Design review of a nanobody against UPF0235 protein COU81_01350

The target is the bacterial UPF0235 protein COU81_01350.

Target sequence: MGNKLLHIRVTPRAKKELIKKVGDELKIYVNAPAVDGRANVSAVRLLAKYLDVKASQIEIIKGDKSRNKIVRII

Starting nanobody, numbered sequentially rather than by an antibody scheme: QVQLVESGGGLVQAGGSLRLSCAASGSISGLGIMGWYRQAPGKERELVAAIAGSFGDTYYADSVKGRFTISRDNAKNTVYLQMNSLKPEDTAVYYCAAHVGNLIYEYWGQGTQVTVSS

Predicted complex (target, then binder):
């Protein structure tokens, strides 16, 4: 059932890791820097916990190098 | 509640074009991410294209890049899929979907058949 889409915005190098709901997107704050995909890995891990799914179920389908991303939950 | 109605499907020869429309109605405070999915007989439903937010970030499956274009008319609450250079492999039922409220609400149209003959 890989048909759920979510719009997220990732803020790297945040002091505290958290997820906020803002309108129709999730704002995700991670400690990791935006270097070599580290922020993306941290964001996916945090989002997986938030949604109670496995990290392997989360795919960034657009915006790999952008703070604004479209993700798919499979 | 939001209702999605697809239109524009049909029979077309390979190399031809079709434009699908998805009109949204009902209590809409924002459409979130709108997507077009397709399902061929015996296959799983697959995401074809998506458009997110008022700024129009778009995604396309590799199999349709360069041939299909998703767009949104906010004044009409309508999303379009322009399908060019159609191939028999594009034959499927095409569904419009809206993903709203950070996965709280998911709305689907009933689908429109696209058949591409060779």
């Amino acid at each position: 059932m890989g048909n759920k889409l979510l719009h997220i915005r990732v803020t790297p190098r945040a002091k505290k890791e958290l997820i906020k709901k803002v309108g129709d997107e999730l704002k995700i704050y991670v400690n990791a820097p935006a270097v070599d995909g580290r922020a993306n890995v941290s964001a996916v891990r945090l989002l997986a916990k938030y949604l109670d799914v496995k990290a392997s179920q989360i795919e960034i389908i657009k915006g790999d190098k952008s703070r604004n991303k479209i993700v798919r939950i499979i | 509640q939001v209702q999605l109605v697809e239109s524009g499907g049909g029979l077309v020869q390979a190399g031809g074009s079709l434009r699908l429309s998805c009109a949204a109605s009902g209590s809409i405070s924002g459409l979130g991410i709108m997507g077009w999915y397709r399902q061929a007989p015996g296959k799983e439903r697959e995401l074809v294209a998506a458009i997110a937010g008022s700024f129009g970030d778009t995604y396309y499956a590799d199999s349709v890049k360069g041939r299909f274009t998703i767009s949104r008319d906010n004044a009409k609450n309508t999303v379009y899929l322009q399908m060019n250079s159609l191939k028999p492999e594009d034959t499927a039922v095409y569904y419009c979907a809206a993903h709203v409220g950070n996965l709280i609400y998911e709305y689907w149209g009933q689908g429109t058949q696209v058949t591409v003959s060779s």

Every structure and every effect on binding described here is computed, not measured.

With I33L and Y59W in place, the nanobody is predicted to engage the target worse than the starting design does. Beforehand, I33 in CDR1 rests against target L5, L6 and H7, and Y59 in CDR2 against target I61. The mutant cannot be placed reliably on the target, so neither change can be singled out, and both are dropped.

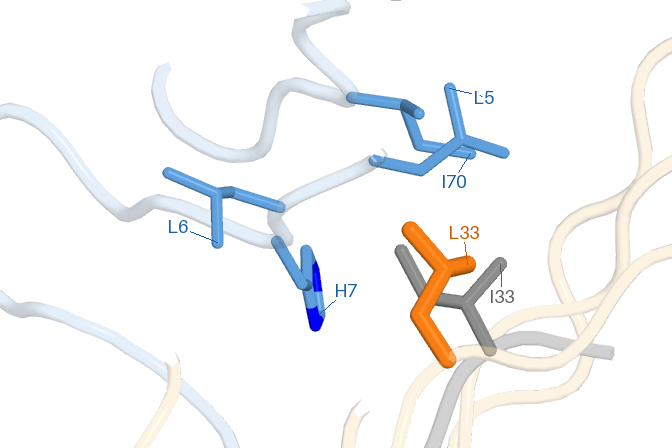
I33L beside target L5, L6, H7 and I70, with the old side chain gray, the new one orange and target residues blue. Dashes in these pictures mark polar contacts in a single prediction; only those that persist from model to model count as bonds in the text.

The L31I mutant is expected to bind about as well as the starting design. Binder L31 in CDR1 has no consistent partner, and isoleucine only grazes target D24. Binder L103 loses contact with target L51 at no evident cost. The change is not kept.

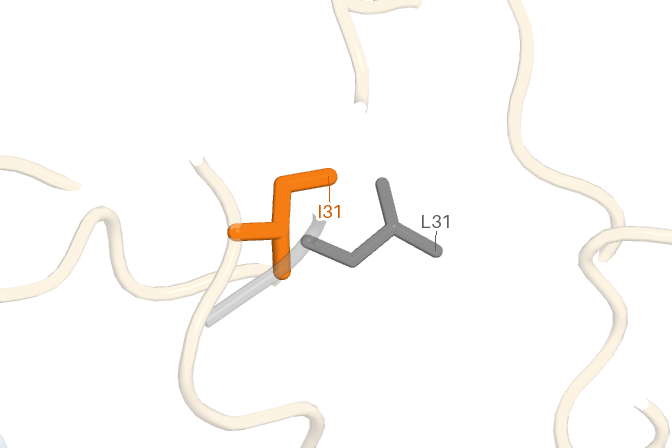
L31I, with no target residue near enough to be drawn.

Built from the starting design, the mutant with Y59F and L103H is predicted to be the weaker binder. It removes the hydroxyl from Y59 and puts a polar ring in CDR3 where leucine lay against target K4, L6 and L51. Histidine may suit that largely greasy patch poorly, but there is no dependable model of this complex to check. Neither change is retained.

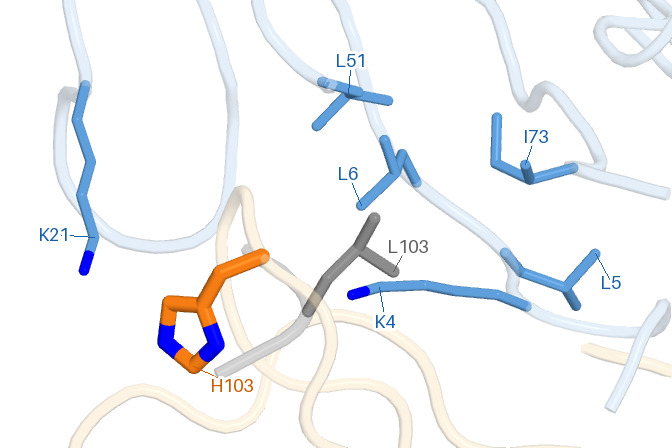
L103H among target K4, L5, L6, K21, L51 and I73.

If you make Y59L and H99Y, predicted binding goes down. In the starting design, Y59 meets target I61, and H99 in CDR3 lies against target K4 and L5. How the mutant sits is uncertain, so contacts cannot explain the loss. The starting design remains the best design so far.

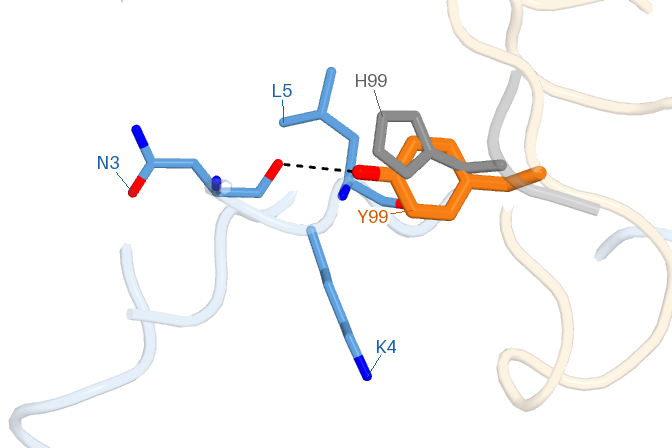
H99Y near target N3, K4 and L5.

For G101H with L103W, the computed verdict is an equivalent binder. In CDR3, G101 only brushes target D24, whereas H101 hydrogen-bonds to it through the backbone. W103 keeps the leucine's partners, target K4, L6 and L51, and adds I73. The patch appears to accept a large hydrophobic ring, but the extra contacts bring no net gain and the pair is set aside.

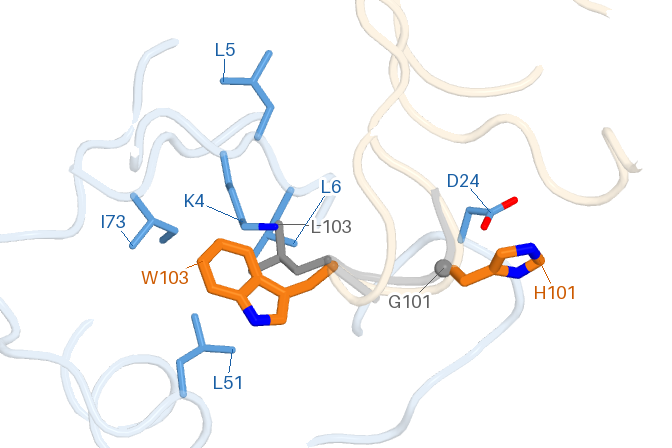
L103W and G101H with target K4, L5, L6, D24, L51 and I73.

With I104L in place, the target is engaged about as well in the model as by the best design so far. Binder I104 has no stable contact, while L104 makes a backbone hydrogen bond to target K4 and settles against L6 and L51. Its neighbor L103 loses those same partners, so one leucine seems simply to replace another. The change is not carried forward.

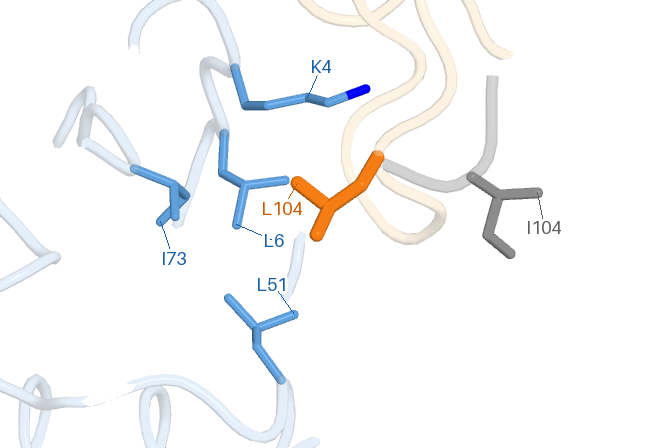
I104L near target K4, L6, L51 and I73, with the old binder laid onto the new pose.

The mutant with G32N and H99N is expected to bind far more avidly than the best design so far. G32 in CDR1 hardly reaches target D24, but N32 hydrogen-bonds to the backbone of target H7 and D24 and leans on H7. N99 exchanges the histidine's packing against target K4 and L5 for a hydrogen bond to the L5 backbone.

The nanobody also shifts. Its S54 gains hydrogen bonds to target D24 and its D57 meets target H7, while its I33 loses target H7 and its A52 loses target I70. Short amides plausibly suit this site because they can pair with exposed main-chain groups, though the share of each change is unknown. Both are carried forward.

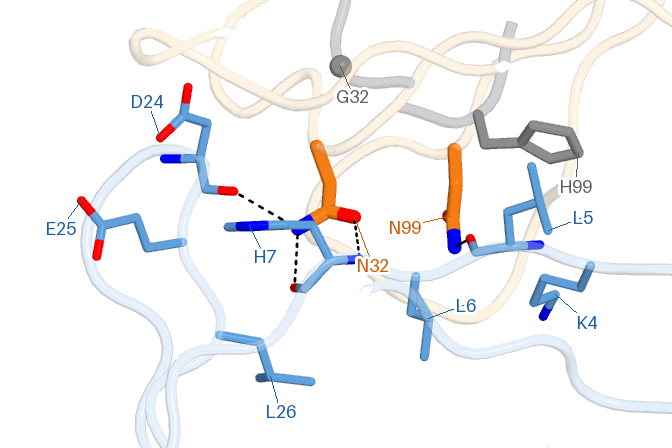
G32N and H99N with target K4 to H7 and D24 to L26.

Built from this new best design, the mutant with N32R and L103I is predicted to be much the weaker binder. N32 had bonded to the backbone of target H7 and D24, while L103 made a backbone hydrogen bond to target K4 and lay against L6 and L51. No trustworthy arrangement emerges for the mutant. A long, charged arginine probably cannot reproduce the amide's bonds, although L103I may contribute. Both are discarded.

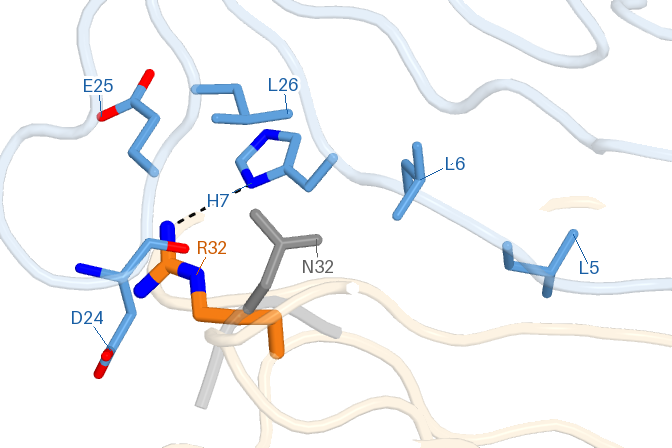
N32R with target L5 to H7 and D24 to L26.

If you make D57S and L103I, modelled binding falls. D57 in CDR2 hydrogen-bonds to target H7 and presses against it, whereas serine only skims target H7, N68 and I70. I103 preserves the leucine's contacts and adds target Y50, and binder I104 gains a backbone bond to target K4. The lost hold on H7 is therefore the likelier cause, though it is not isolated. Neither change stays.

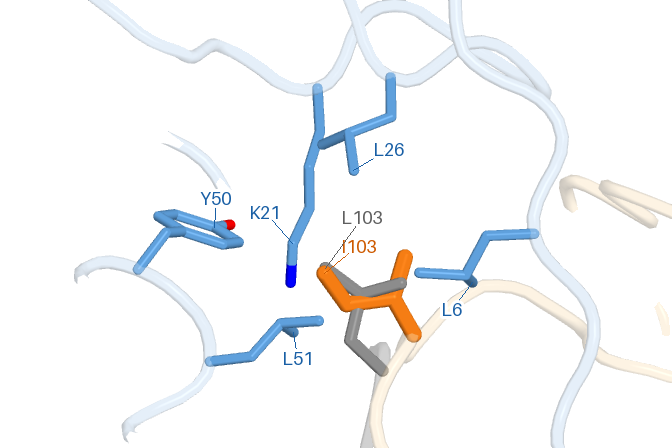
L103I among target L6, K21, L26, Y50 and L51.

For Y59L with I104L, the predicted verdict is an impaired binder. L59 touches target K62 and I70 as well as the tyrosine's partner I61, and position 104 has no lasting contact before or after. These contacts do not account for the decline, and the best design so far is unchanged.

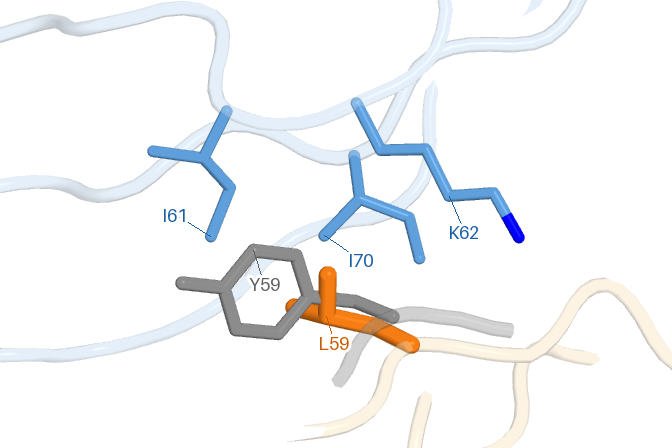
Y59L beside target I61, K62 and I70.

With N99K and Y105S in place, predicted engagement is far worse than with the best design so far. Lysine lies against target L5 and L6 but lacks the asparagine's bond to the L5 backbone. Binder L103 also loses its backbone bond to target K4 and its contact with L51. Position 105 has no regular partner in either form, which points to N99K as the probable cause. The pair is rejected.

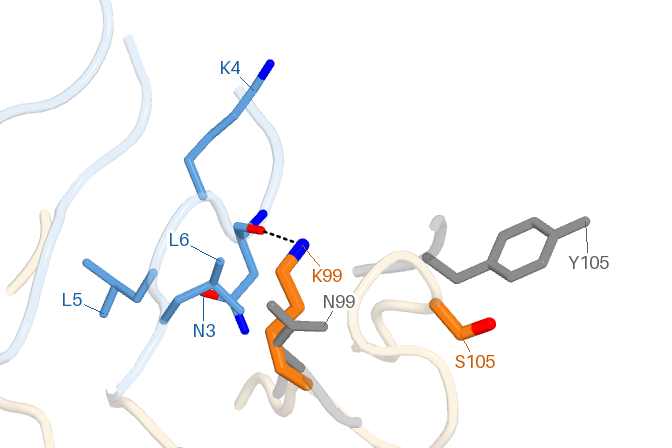
N99K and Y105S with target N3, K4, L5 and L6.

The mutant with L31I and I33V is predicted to bind less avidly than the best design so far. Position 31 grazes target D24 either way. I33 spans target L5, L6 and I70, but the shorter valine reaches only L5. Binder S54 also loses its backbone bond to target D24, and binder D57 its packing against target H7. Since L31I alone was neutral in the starting design, the smaller side chain at 33 is the main suspect. Neither is kept.

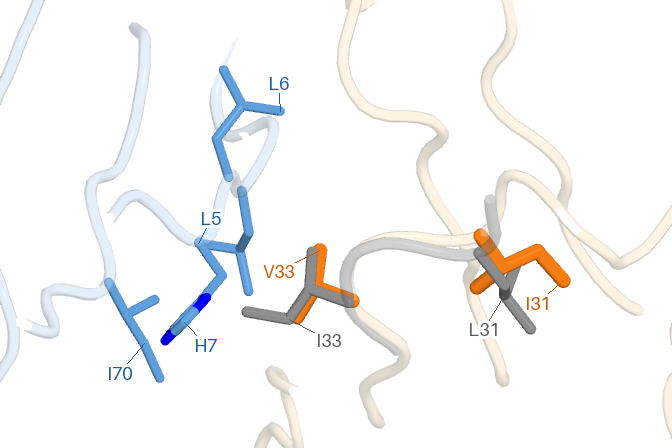
I33V and L31I with target L5, L6, H7 and I70.

Built from the best design so far, the mutant with G30S and G53S is predicted to be the stronger binder. S30 in CDR1 stays peripheral, adding a faint touch on target K21 to those on G23 and D24. S53 in CDR2 sits against target D24, which glycine scarcely reached. Binder F55 gains contact with target R9 and binder N99 with target L6, while binder S54 loses its backbone bond to D24. The serines may fill space or steady their loops, and they go forward together.

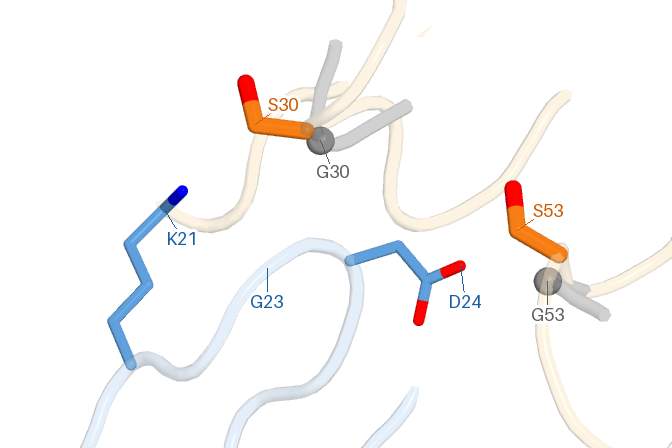
G30S and G53S near target K21, G23 and D24.

If you then make G101L, computed binding goes up. The glycine has only glancing contacts with target L6, K21, L26 and Y50. Leucine nestles against target D24, E25 and L26 and makes a backbone hydrogen bond to K21, which binder V100 gives up. Binder N99 trades contact with target L6 for a renewed bond to the L5 backbone, and binder L103 stops resting on target K4. The gain plausibly comes from covering surface that glycine left open. G101L is retained.

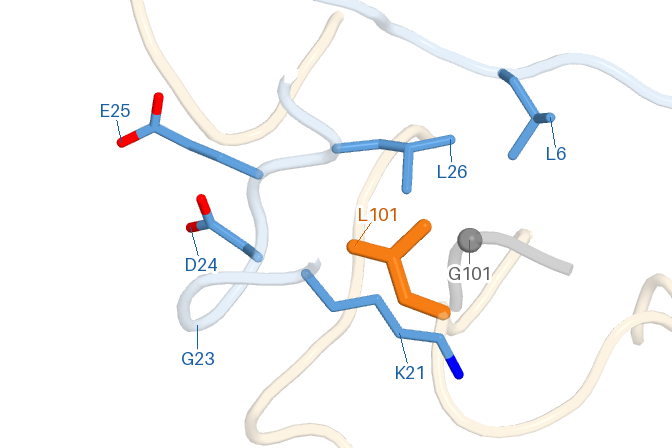
G101L among target L6, K21 and G23 to L26.

For N32F, the predicted verdict is a severely impaired binder. Phenylalanine cannot form the asparagine's side-chain bonds to the backbone of target H7 and D24, and the mutant finds no convincing placement. This single change supports the importance of N32, though lost bonds and added bulk cannot be separated. The asparagine stays.

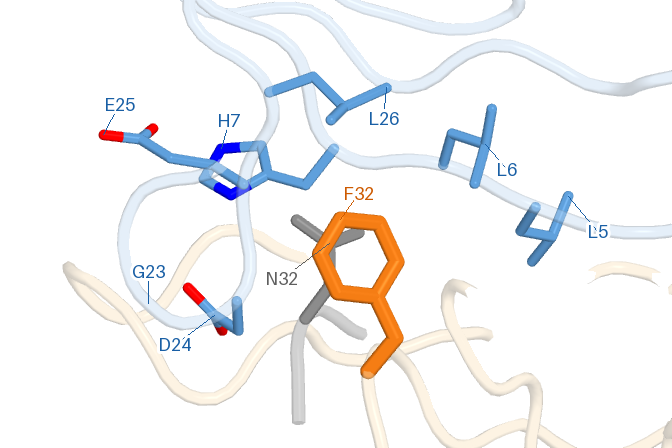
N32F with target L5 to H7 and G23 to L26.

With S54D and N102D in place, the target is expected to be engaged far worse than by the best design so far. S54 hydrogen-bonds to target D24 and lies against E25. Aspartate loses that bond and brings a negative charge close to E25, while binder F55 loses target R9, E25 and N68. Position 102 merely brushes target K21 in both forms, so repulsion at 54 is the likelier explanation. Both changes are dropped.

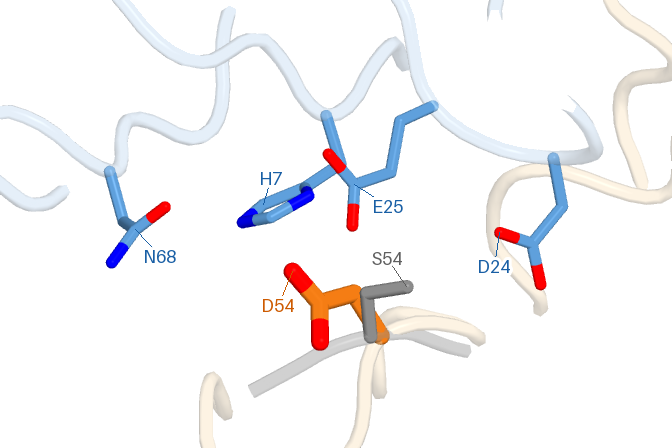
S54D beside target H7, D24, E25 and N68.

The Y105A mutant is expected to bind about as well as the best design so far. Y105 in CDR3 makes only slight contact with target K4, and alanine has no persistent partner. Binder S54 stops resting against target E25 without evident penalty. The ring appears dispensable, but removing it gains nothing, so Y105 stays.

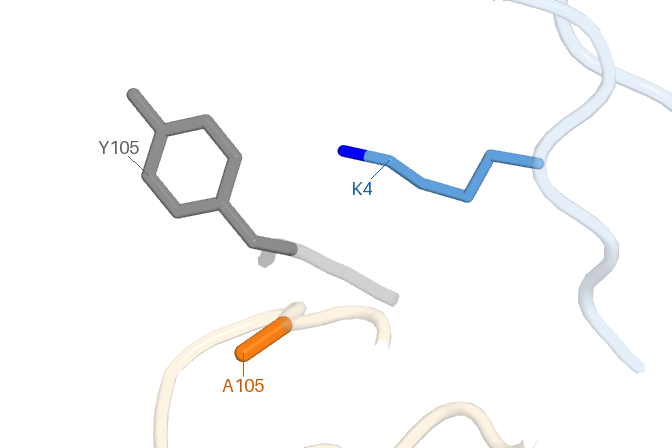
Y105A near target K4.

The best design overall carries G30S, G32N, G53S, H99N and G101L. It is predicted to bind far better than the starting design, and its interface is modelled with confidence.

Final sequence: QVQLVESGGGLVQAGGSLRLSCAASGSISSLNIMGWYRQAPGKERELVAAIASSFGDTYYADSVKGRFTISRDNAKNTVYLQMNSLKPEDTAVYYCAANVLNLIYEYWGQGTQVTVSS

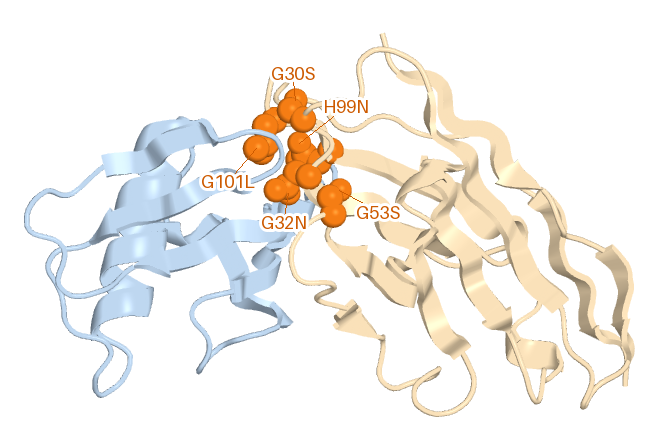
The final complex, with the target pale blue, the binder pale orange and side chains that differ from the start as orange spheres.

The predictions favor a binder that hydrogen-bonds to the target's backbone along the L5 to H7 strand and at the D24 loop. Asparagines at binder positions 32 and 99 do this, with the clearest evidence at 32. Around them, the favored packing comes from isoleucine at 33, against target L5, L6, H7 and I70, and leucine at 101, against target D24 to L26.

In CDR2, the predictions favor small neutral serines at 53 and 54 beside the target's acidic D24 and E25, and aspartate at 57 to bond with target H7. Binder F55 covers target R9, E25 and N68, but was never varied. Tyrosine is the prudent choice at 59, against target I61 and K62, since every mutant replacing it fares worse, though always with a second change.

The changes to avoid, on these predictions, are long or bulky side chains at 32 and 99, a smaller one at 33 or 57, and negative charge at 54. Those tried at binder positions 31, 103, 104 and 105 bring no predicted gain, even where they add contacts.